Scientist: What is the target?

Colleague: A DUF1653 domain-containing protein from Bacillaceae, possibly just one domain of it. The site spans strands, loops and a little helix, and the binder is a nanobody. All structures and binding effects here, however plausible, are only predictions.

Scientist: The target reads: MEGRIIVKRGEFYKHFKGNTYQVMGLALDSESKEVMVIYKSFKDEITWVRPYSEFTDVHPEHNVKRFKKVEVTE

The starting nanobody reads: QVQLQESGGGLVQAGGSLRLSCAASGRTSSIYIMGWFRQAPGKEREFVAAILLDEDLSYDADSVKGRFAISRDNAKNTVYLQMNSLKPEDTAVYYCAAALSVGPLPRLGQYNYWGQGTQVTVSS

In silico complex, binder last:
């Protein structure tokens, strides 16, 4: 139930809607100092940011993991 | 549960250095963040520095920026606070804290467990 989820730079995650992203790193929100995950889309190369707590959560409306770690091979 | 034990406090001259240690024991695999806070007499407990244990992400309060550095030893679940260029204003009880979830690093309510504190006294 409470397994600790660790998000590291370079790891790949699949969003529950199907898109795959690479974690580019972590950052702090400049006002709140909340930990943010920076991740980049394979599909369109757009870089996104989301709170760590939200990146690692169970989606409140869909009741599935928002992101699942995946392995990407060449 | 988690227990935290600080060490390394003491009396030091202004301009000097100290290294504080905090050893975590118990269910340490659940800890995401460890940090340091301090409290001088008559003042509220204030944030000093914190680190996300499994990443190299840390944050220091403006009042100690460039002088204090937080670091960790993952093998022992121990964090350190290197304090350089100490000033009389740094005199306080220093508390180690641990958080079981990831959230805002300087927020006092983010932290679930606290040590008993170690006194740092900086003489002029």
């Amino acid at each position: 139930m409470e397994g600790r989820i660790i998000v590291k730079r370079g790891e790949f995650y699949k969003h529950f809607k199907g898109n795959t992203y690479q974690v580019m790193g972590l950052a702090l929100d400049s006002e709140s100092k909340e930990v943010m995950v920076i991740y980049k889309s394979f599909k369109d190369e757009i870089t996104w940011v989301r709170p760590y707590s939200e990146f690692t959560d169970v989606h409140p409306e869909h009741n599935v993991k928002r992101f699942k770690k995946v392995e990407v091979t060449e | 549960q988690v227990q935290l034990q600080e060490s390394g406090g003491g009396l030091v001259q202004a301009g000097g250095s100290l290294r504080l240690s905090c050893a975590a024991s118990g269910r340490t695999s659940s800890i995401y963040i460890m940090g340091w806070f301090r409290q001088a007499p008559g003042k509220e407990r204030e944030f000093v520095a914190a680190i996300l244990l499994d990443e190299d992400l840390s944050y220091d309060a403006d009042s100690v920026k460039g002088r204090f550095a937080i670091s960790r030893d993952n093998a022992k679940n121990t964090v350190y606070l290197q304090m350089n260029s100490l000033k009389p204003e740094d005199t306080a009880v220093y508390y180690c804290a641990a958080a079981l979830s990831v959230g805002p690093l300087p927020r006092l309510g983010q932290y679930n467990y606290w040590g008993q504190g170690t006194q740092v006294t900086v003489s002029s």

How do they meet?

Colleague: Numbering each chain sequentially, without an antibody scheme, CDR1 hydrogen-bonds to the target's Arg4 and Ile5. In CDR2, Asp54 forms a salt bridge with that arginine, while Leu57 and Tyr59 cover target Leu28. CDR3 lies along the target's Lys33, Glu34 and Val35.

Scientist: Is predicted binding impaired by changing glutamate 55 to aspartate?

Colleague: Not at all; it's enhanced. This CDR2 residue still rests against target Leu26, and the binder's Leu57 gains contact with target Ala27. The shorter acid may let the loop settle closer. This candidate becomes the working design.

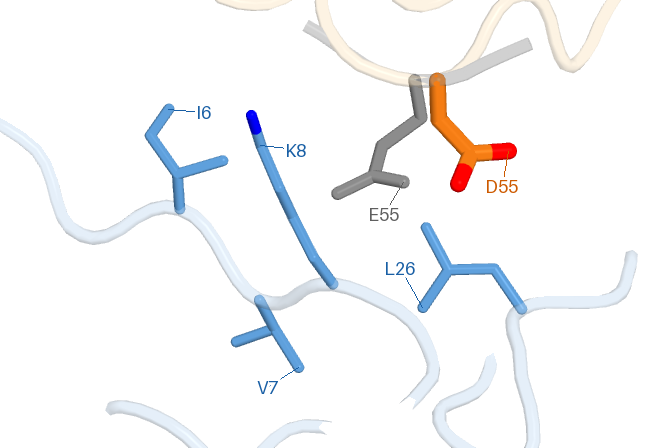
Glutamate 55 (gray) to aspartate (orange), with target Ile6, Val7, Lys8 and Leu26 in blue. Throughout, dashed lines are the polar contacts of just the one model drawn; the text follows the consensus of the predictions, so the two can differ.

Scientist: Does aspartate 56 to proline bring about stronger predicted binding?

Colleague: Yes, stronger binding is expected, and the edit stays. Neither residue holds a steady target contact, but the binder's Leu52 now meets target Val35. Proline restricts the backbone, so it may steady CDR2 in a useful shape.

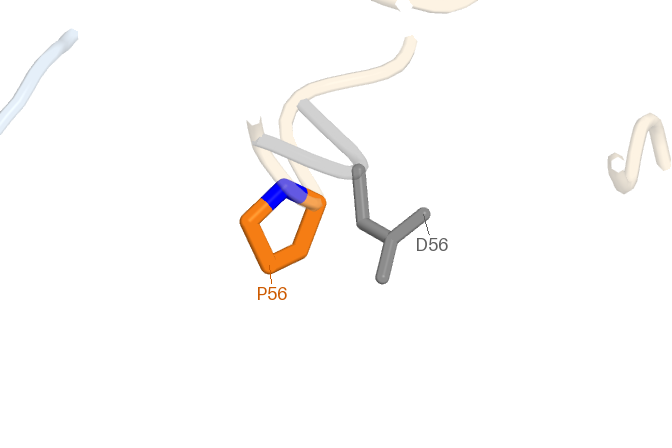
Aspartate 56 to proline, with no target residue near enough to draw.

Scientist: Together, do serine 30 to isoleucine, tyrosine 32 to serine and leucine 52 to tryptophan weaken modelled binding?

Colleague: Yes, greatly, and no reliable pose emerges. Previously Ser30 grazed target Arg4, Tyr32 lay against it and hydrogen-bonded to Ile5's backbone, and Leu52 touched Val35. Losing a ring or crowding Val35 could hurt, but the effects can't be separated.

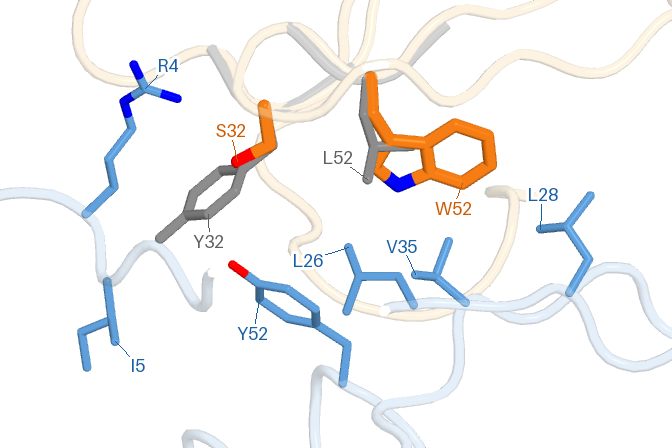
Tyrosine 32 to serine and leucine 52 to tryptophan, overlaid on the earlier pose beside target Arg4, Ile5, Leu26, Leu28, Val35 and Tyr52.

Scientist: Is computed binding impaired by leucine 105 to phenylalanine?

Colleague: Yes, impaired. This CDR3 residue keeps its packing against target Leu28 and Val35 and its backbone bond to Lys33, but the binder's Leu52 loses Val35. The larger ring may disturb the shared hydrophobic patch, so leucine stays.

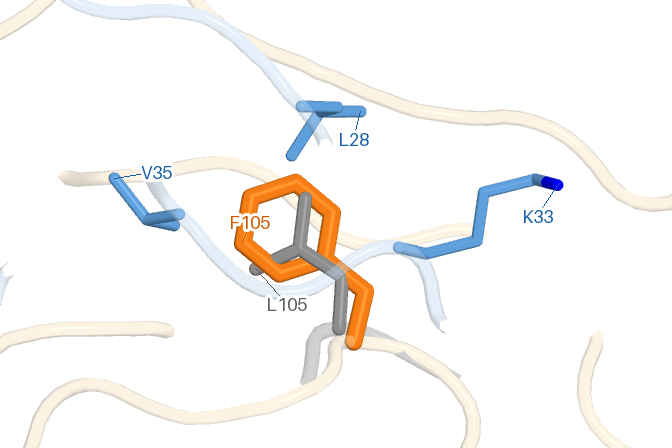
Leucine 105 to phenylalanine, with target Leu28, Lys33 and Val35.

Scientist: Does leucine 52 to valine strengthen predicted binding?

Colleague: No, predicted binding weakens. Leucine sits against target Val35, whereas valine only brushes it and Leu26. Being a carbon shorter, it probably lacks the reach. We keep leucine.

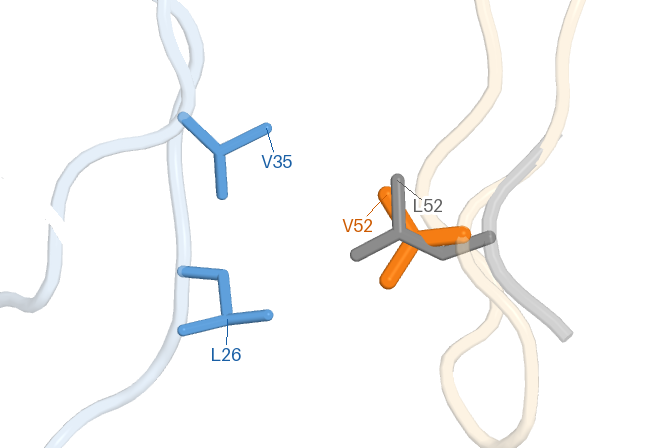
Leucine 52 to valine, with target Leu26 and Val35.

Scientist: Do proline 104 to lysine, glycine 109 to serine and asparagine 112 to aspartate, all in CDR3, weaken modelled binding?

Colleague: No, they strengthen it in the model, and all three enter the working design. Lys104 keeps proline's contact with target Glu34 and adds Ser32, while the binder's Gly103 gains a backbone hydrogen bond with target Val35. Positions 109 and 112 make no lasting contact before or after. The loop may pair better with the target's strand, though no single edit can take the credit.

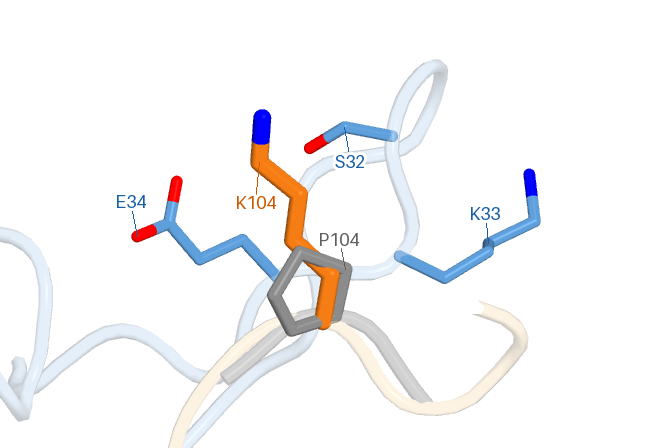
Proline 104 to lysine, with target Ser32, Lys33 and Glu34.

Scientist: Is predicted binding impaired by tyrosine 59 to phenylalanine?

Colleague: No, it's preserved. Either ring lies against target Leu28 and Lys33, suggesting the hydroxyl adds little. Without a gain, tyrosine stays.

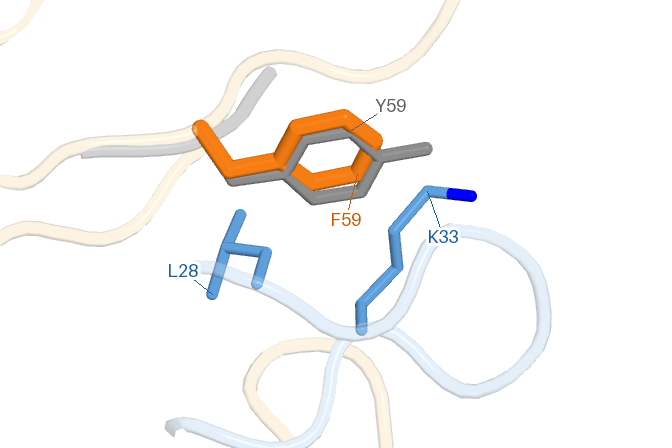
Tyrosine 59 to phenylalanine, with target Leu28 and Lys33.

Scientist: Does serine 29 to aspartate give stronger computed binding?

Colleague: No; it's expected to match the working design, which stands. This CDR1 position bonds to target Arg4 through its backbone either way, and the added charge forms no salt bridge.

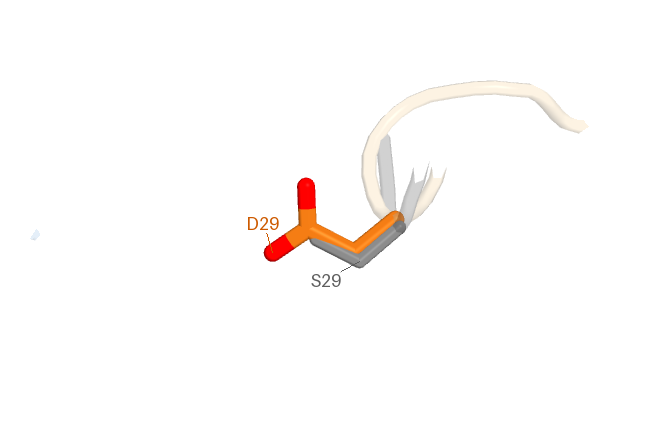
Serine 29 to aspartate, with no target residue within drawing range.

Scientist: Does serine 29 to threonine weaken predicted binding?

Colleague: No, it looks unaffected. The backbone bond to target Arg4 persists, and the extra methyl finds no new partner. Serine remains.

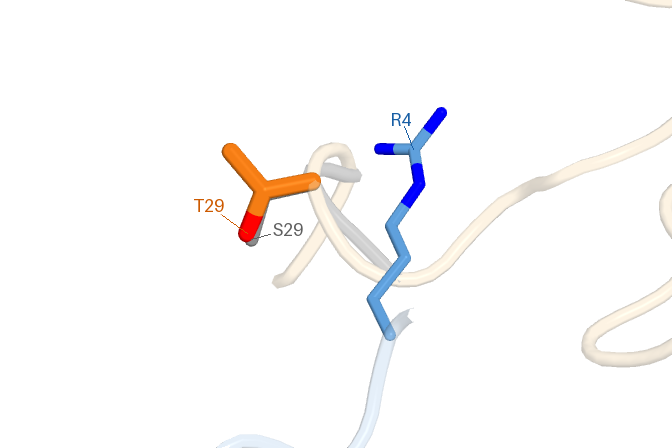
Serine 29 to threonine, with target Arg4.

Scientist: Is modelled binding impaired by tyrosine 32 to arginine?

Colleague: No, it's roughly preserved. Tyrosine contacts target Arg4 and Ile5, hydrogen-bonding to the latter's backbone. Arginine instead lies against Arg4 and Ile6, bringing like charges together, and the binder's Ile31 and Asp54 lose their hydrogen bond and salt bridge to Arg4. The contacts don't explain why this costs so little. Tyrosine stays.

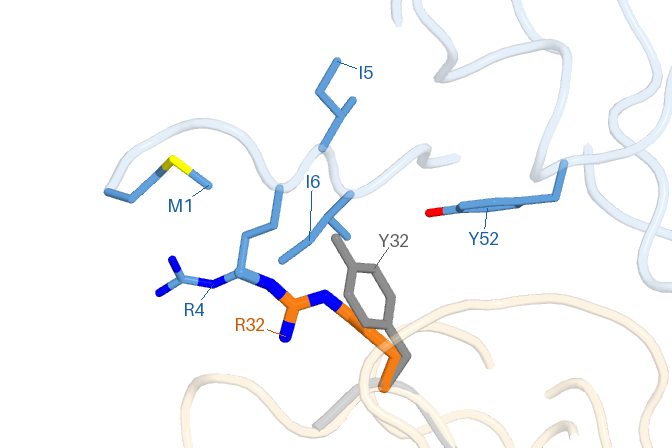
Tyrosine 32 to arginine, with target Met1, Arg4, Ile5, Ile6 and Tyr52.

Scientist: Do leucine 52 to proline, tyrosine 59 to leucine and glycine 103 to leucine bring about stronger predicted binding?

Colleague: No, predicted binding weakens sharply, with no trustworthy placement on the target. The original residues supplied packing against target Val35, cover for Leu28 and Lys33, and a backbone bond to Val35, respectively. Proline could distort CDR2, or leucine might not fit where glycine does, but the cause is unresolved.

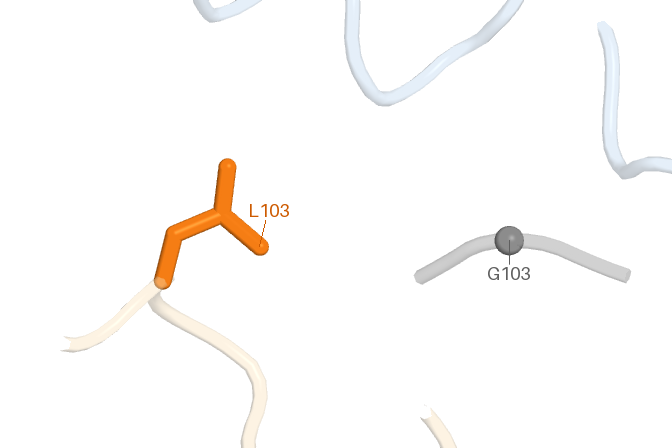
Glycine 103 to leucine, superimposed on the earlier pose, with no target residue close enough to show.

Scientist: Do aspartate 54 to isoleucine, tyrosine 59 to asparagine and proline 106 to valine weaken computed binding?

Colleague: Yes, severely. Ile54 keeps target Ile6 and reaches Tyr52, but cannot form the salt bridge with Arg4. Asn59 keeps target Lys33 but loses Leu28, and Val106 touches Lys33 as proline did. The binder's Leu57 gains target Leu26, yet it and Leu105 lose Val35, and Lys104 loses Ser32. Both charge pairing and hydrophobic cover suffer, which may explain the drop. The candidate is set aside.

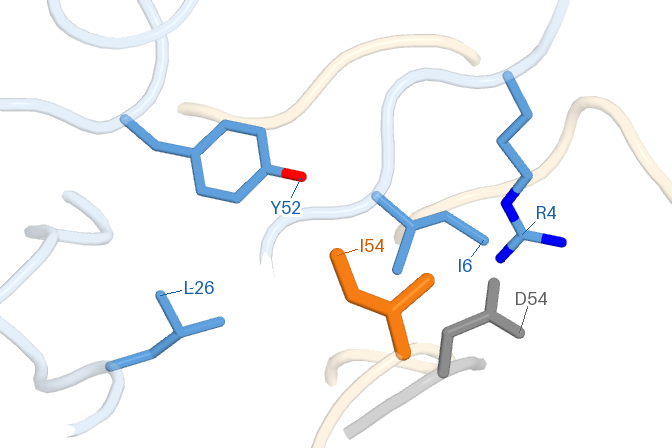
Aspartate 54 to isoleucine, with target Arg4, Ile6, Leu26 and Tyr52.

Scientist: Is predicted binding impaired by leucine 100 to isoleucine?

Colleague: No, it's preserved. Neither isomer steadily touches the target from this CDR3 position, so little change makes sense. Leucine stays.

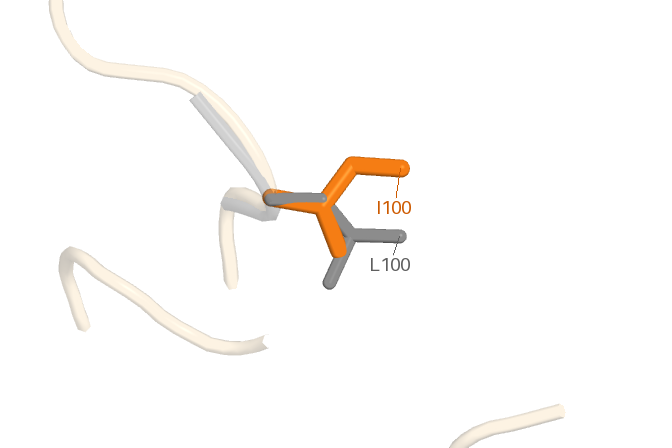
Leucine 100 to isoleucine, with no target residue near enough to appear.

Scientist: Does tyrosine 59 to asparagine, on its own, strengthen modelled binding?

Colleague: No, modelled binding is far weaker, and no dependable pose is found. A small polar amide probably cannot replace a ring over target Leu28 and the hydrocarbon part of Lys33, as phenylalanine can. This edit could suffice to explain the earlier drop in the candidate containing it.

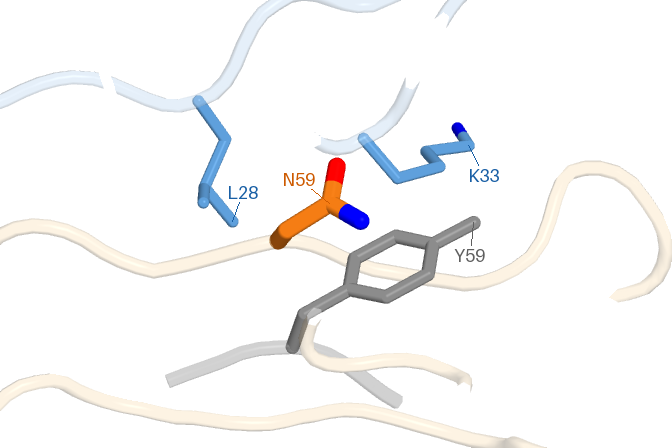
Tyrosine 59 to asparagine, with target Leu28 and Lys33.

Scientist: Does lysine 104 to valine weaken predicted binding?

Colleague: No, it looks unaffected. Valine keeps target Glu34 and lets go of Ser32, so neither that contact nor the positive charge seems essential. Lysine is retained.

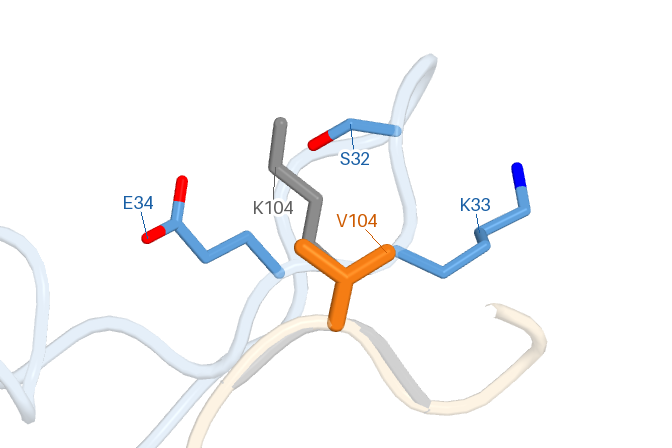
Lysine 104 to valine, with target Ser32, Lys33 and Glu34.

Scientist: Is computed binding impaired by serine 29 to proline?

Colleague: No, it's preserved, and serine stays. The backbone bond to target Arg4 survives. Proline has no amide hydrogen, so the carbonyl presumably makes that bond.

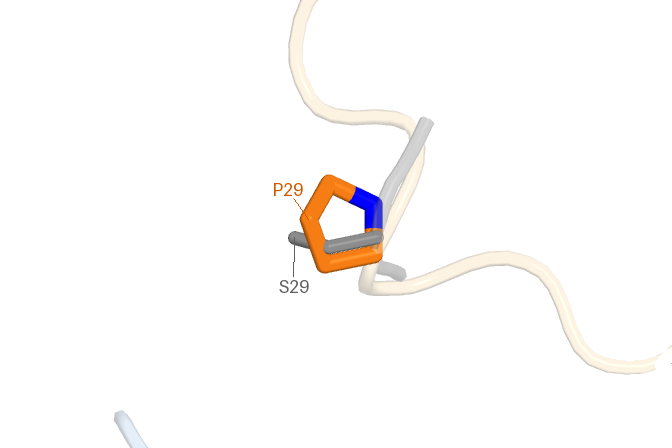
Serine 29 to proline, with no target residue close enough to draw.

Scientist: Which design comes out best overall?

Colleague: The one carrying Asp55, Pro56, Lys104, Ser109 and Asp112. It's predicted to bind far better than the start, with moderate confidence in the interface.

Its sequence is: QVQLQESGGGLVQAGGSLRLSCAASGRTSSIYIMGWFRQAPGKEREFVAAILLDDPLSYDADSVKGRFAISRDNAKNTVYLQMNSLKPEDTAVYYCAAALSVGKLPRLSQYDYWGQGTQVTVSS

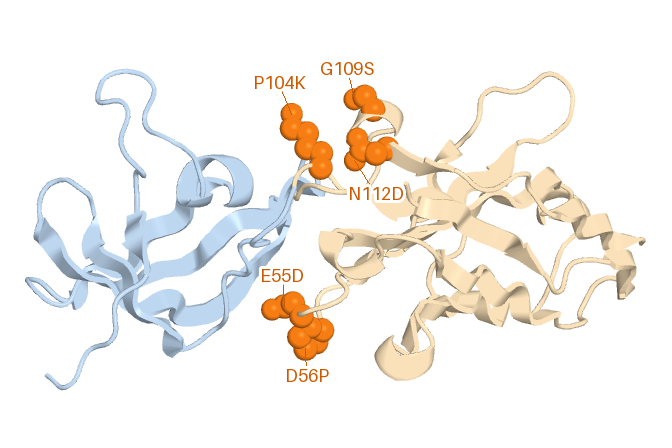
The final complex, with the target pale blue, the binder pale orange and side chains that differ from the start as orange spheres.

Scientist: What does this target want from a binder?

Colleague: The predictions favor close hydrophobic cover of target Leu28 and Val35, using leucines at binder positions 52, 57 and 105 and an aromatic ring at 59. They favor a CDR3 whose backbone pairs with target Lys33 and Val35 through Leu105 and Gly103, and a CDR2 with a short acid at 55 and proline at 56.

The best design also holds target Arg4 with CDR1 and Asp54, although that salt bridge can be lost without a clear predicted cost. Binder positions 29, 100 and 104 tolerate the replacements tried. The predictions argue against shortening Leu52, enlarging Leu105 to a ring and, most strongly, putting a small polar residue like asparagine at 59.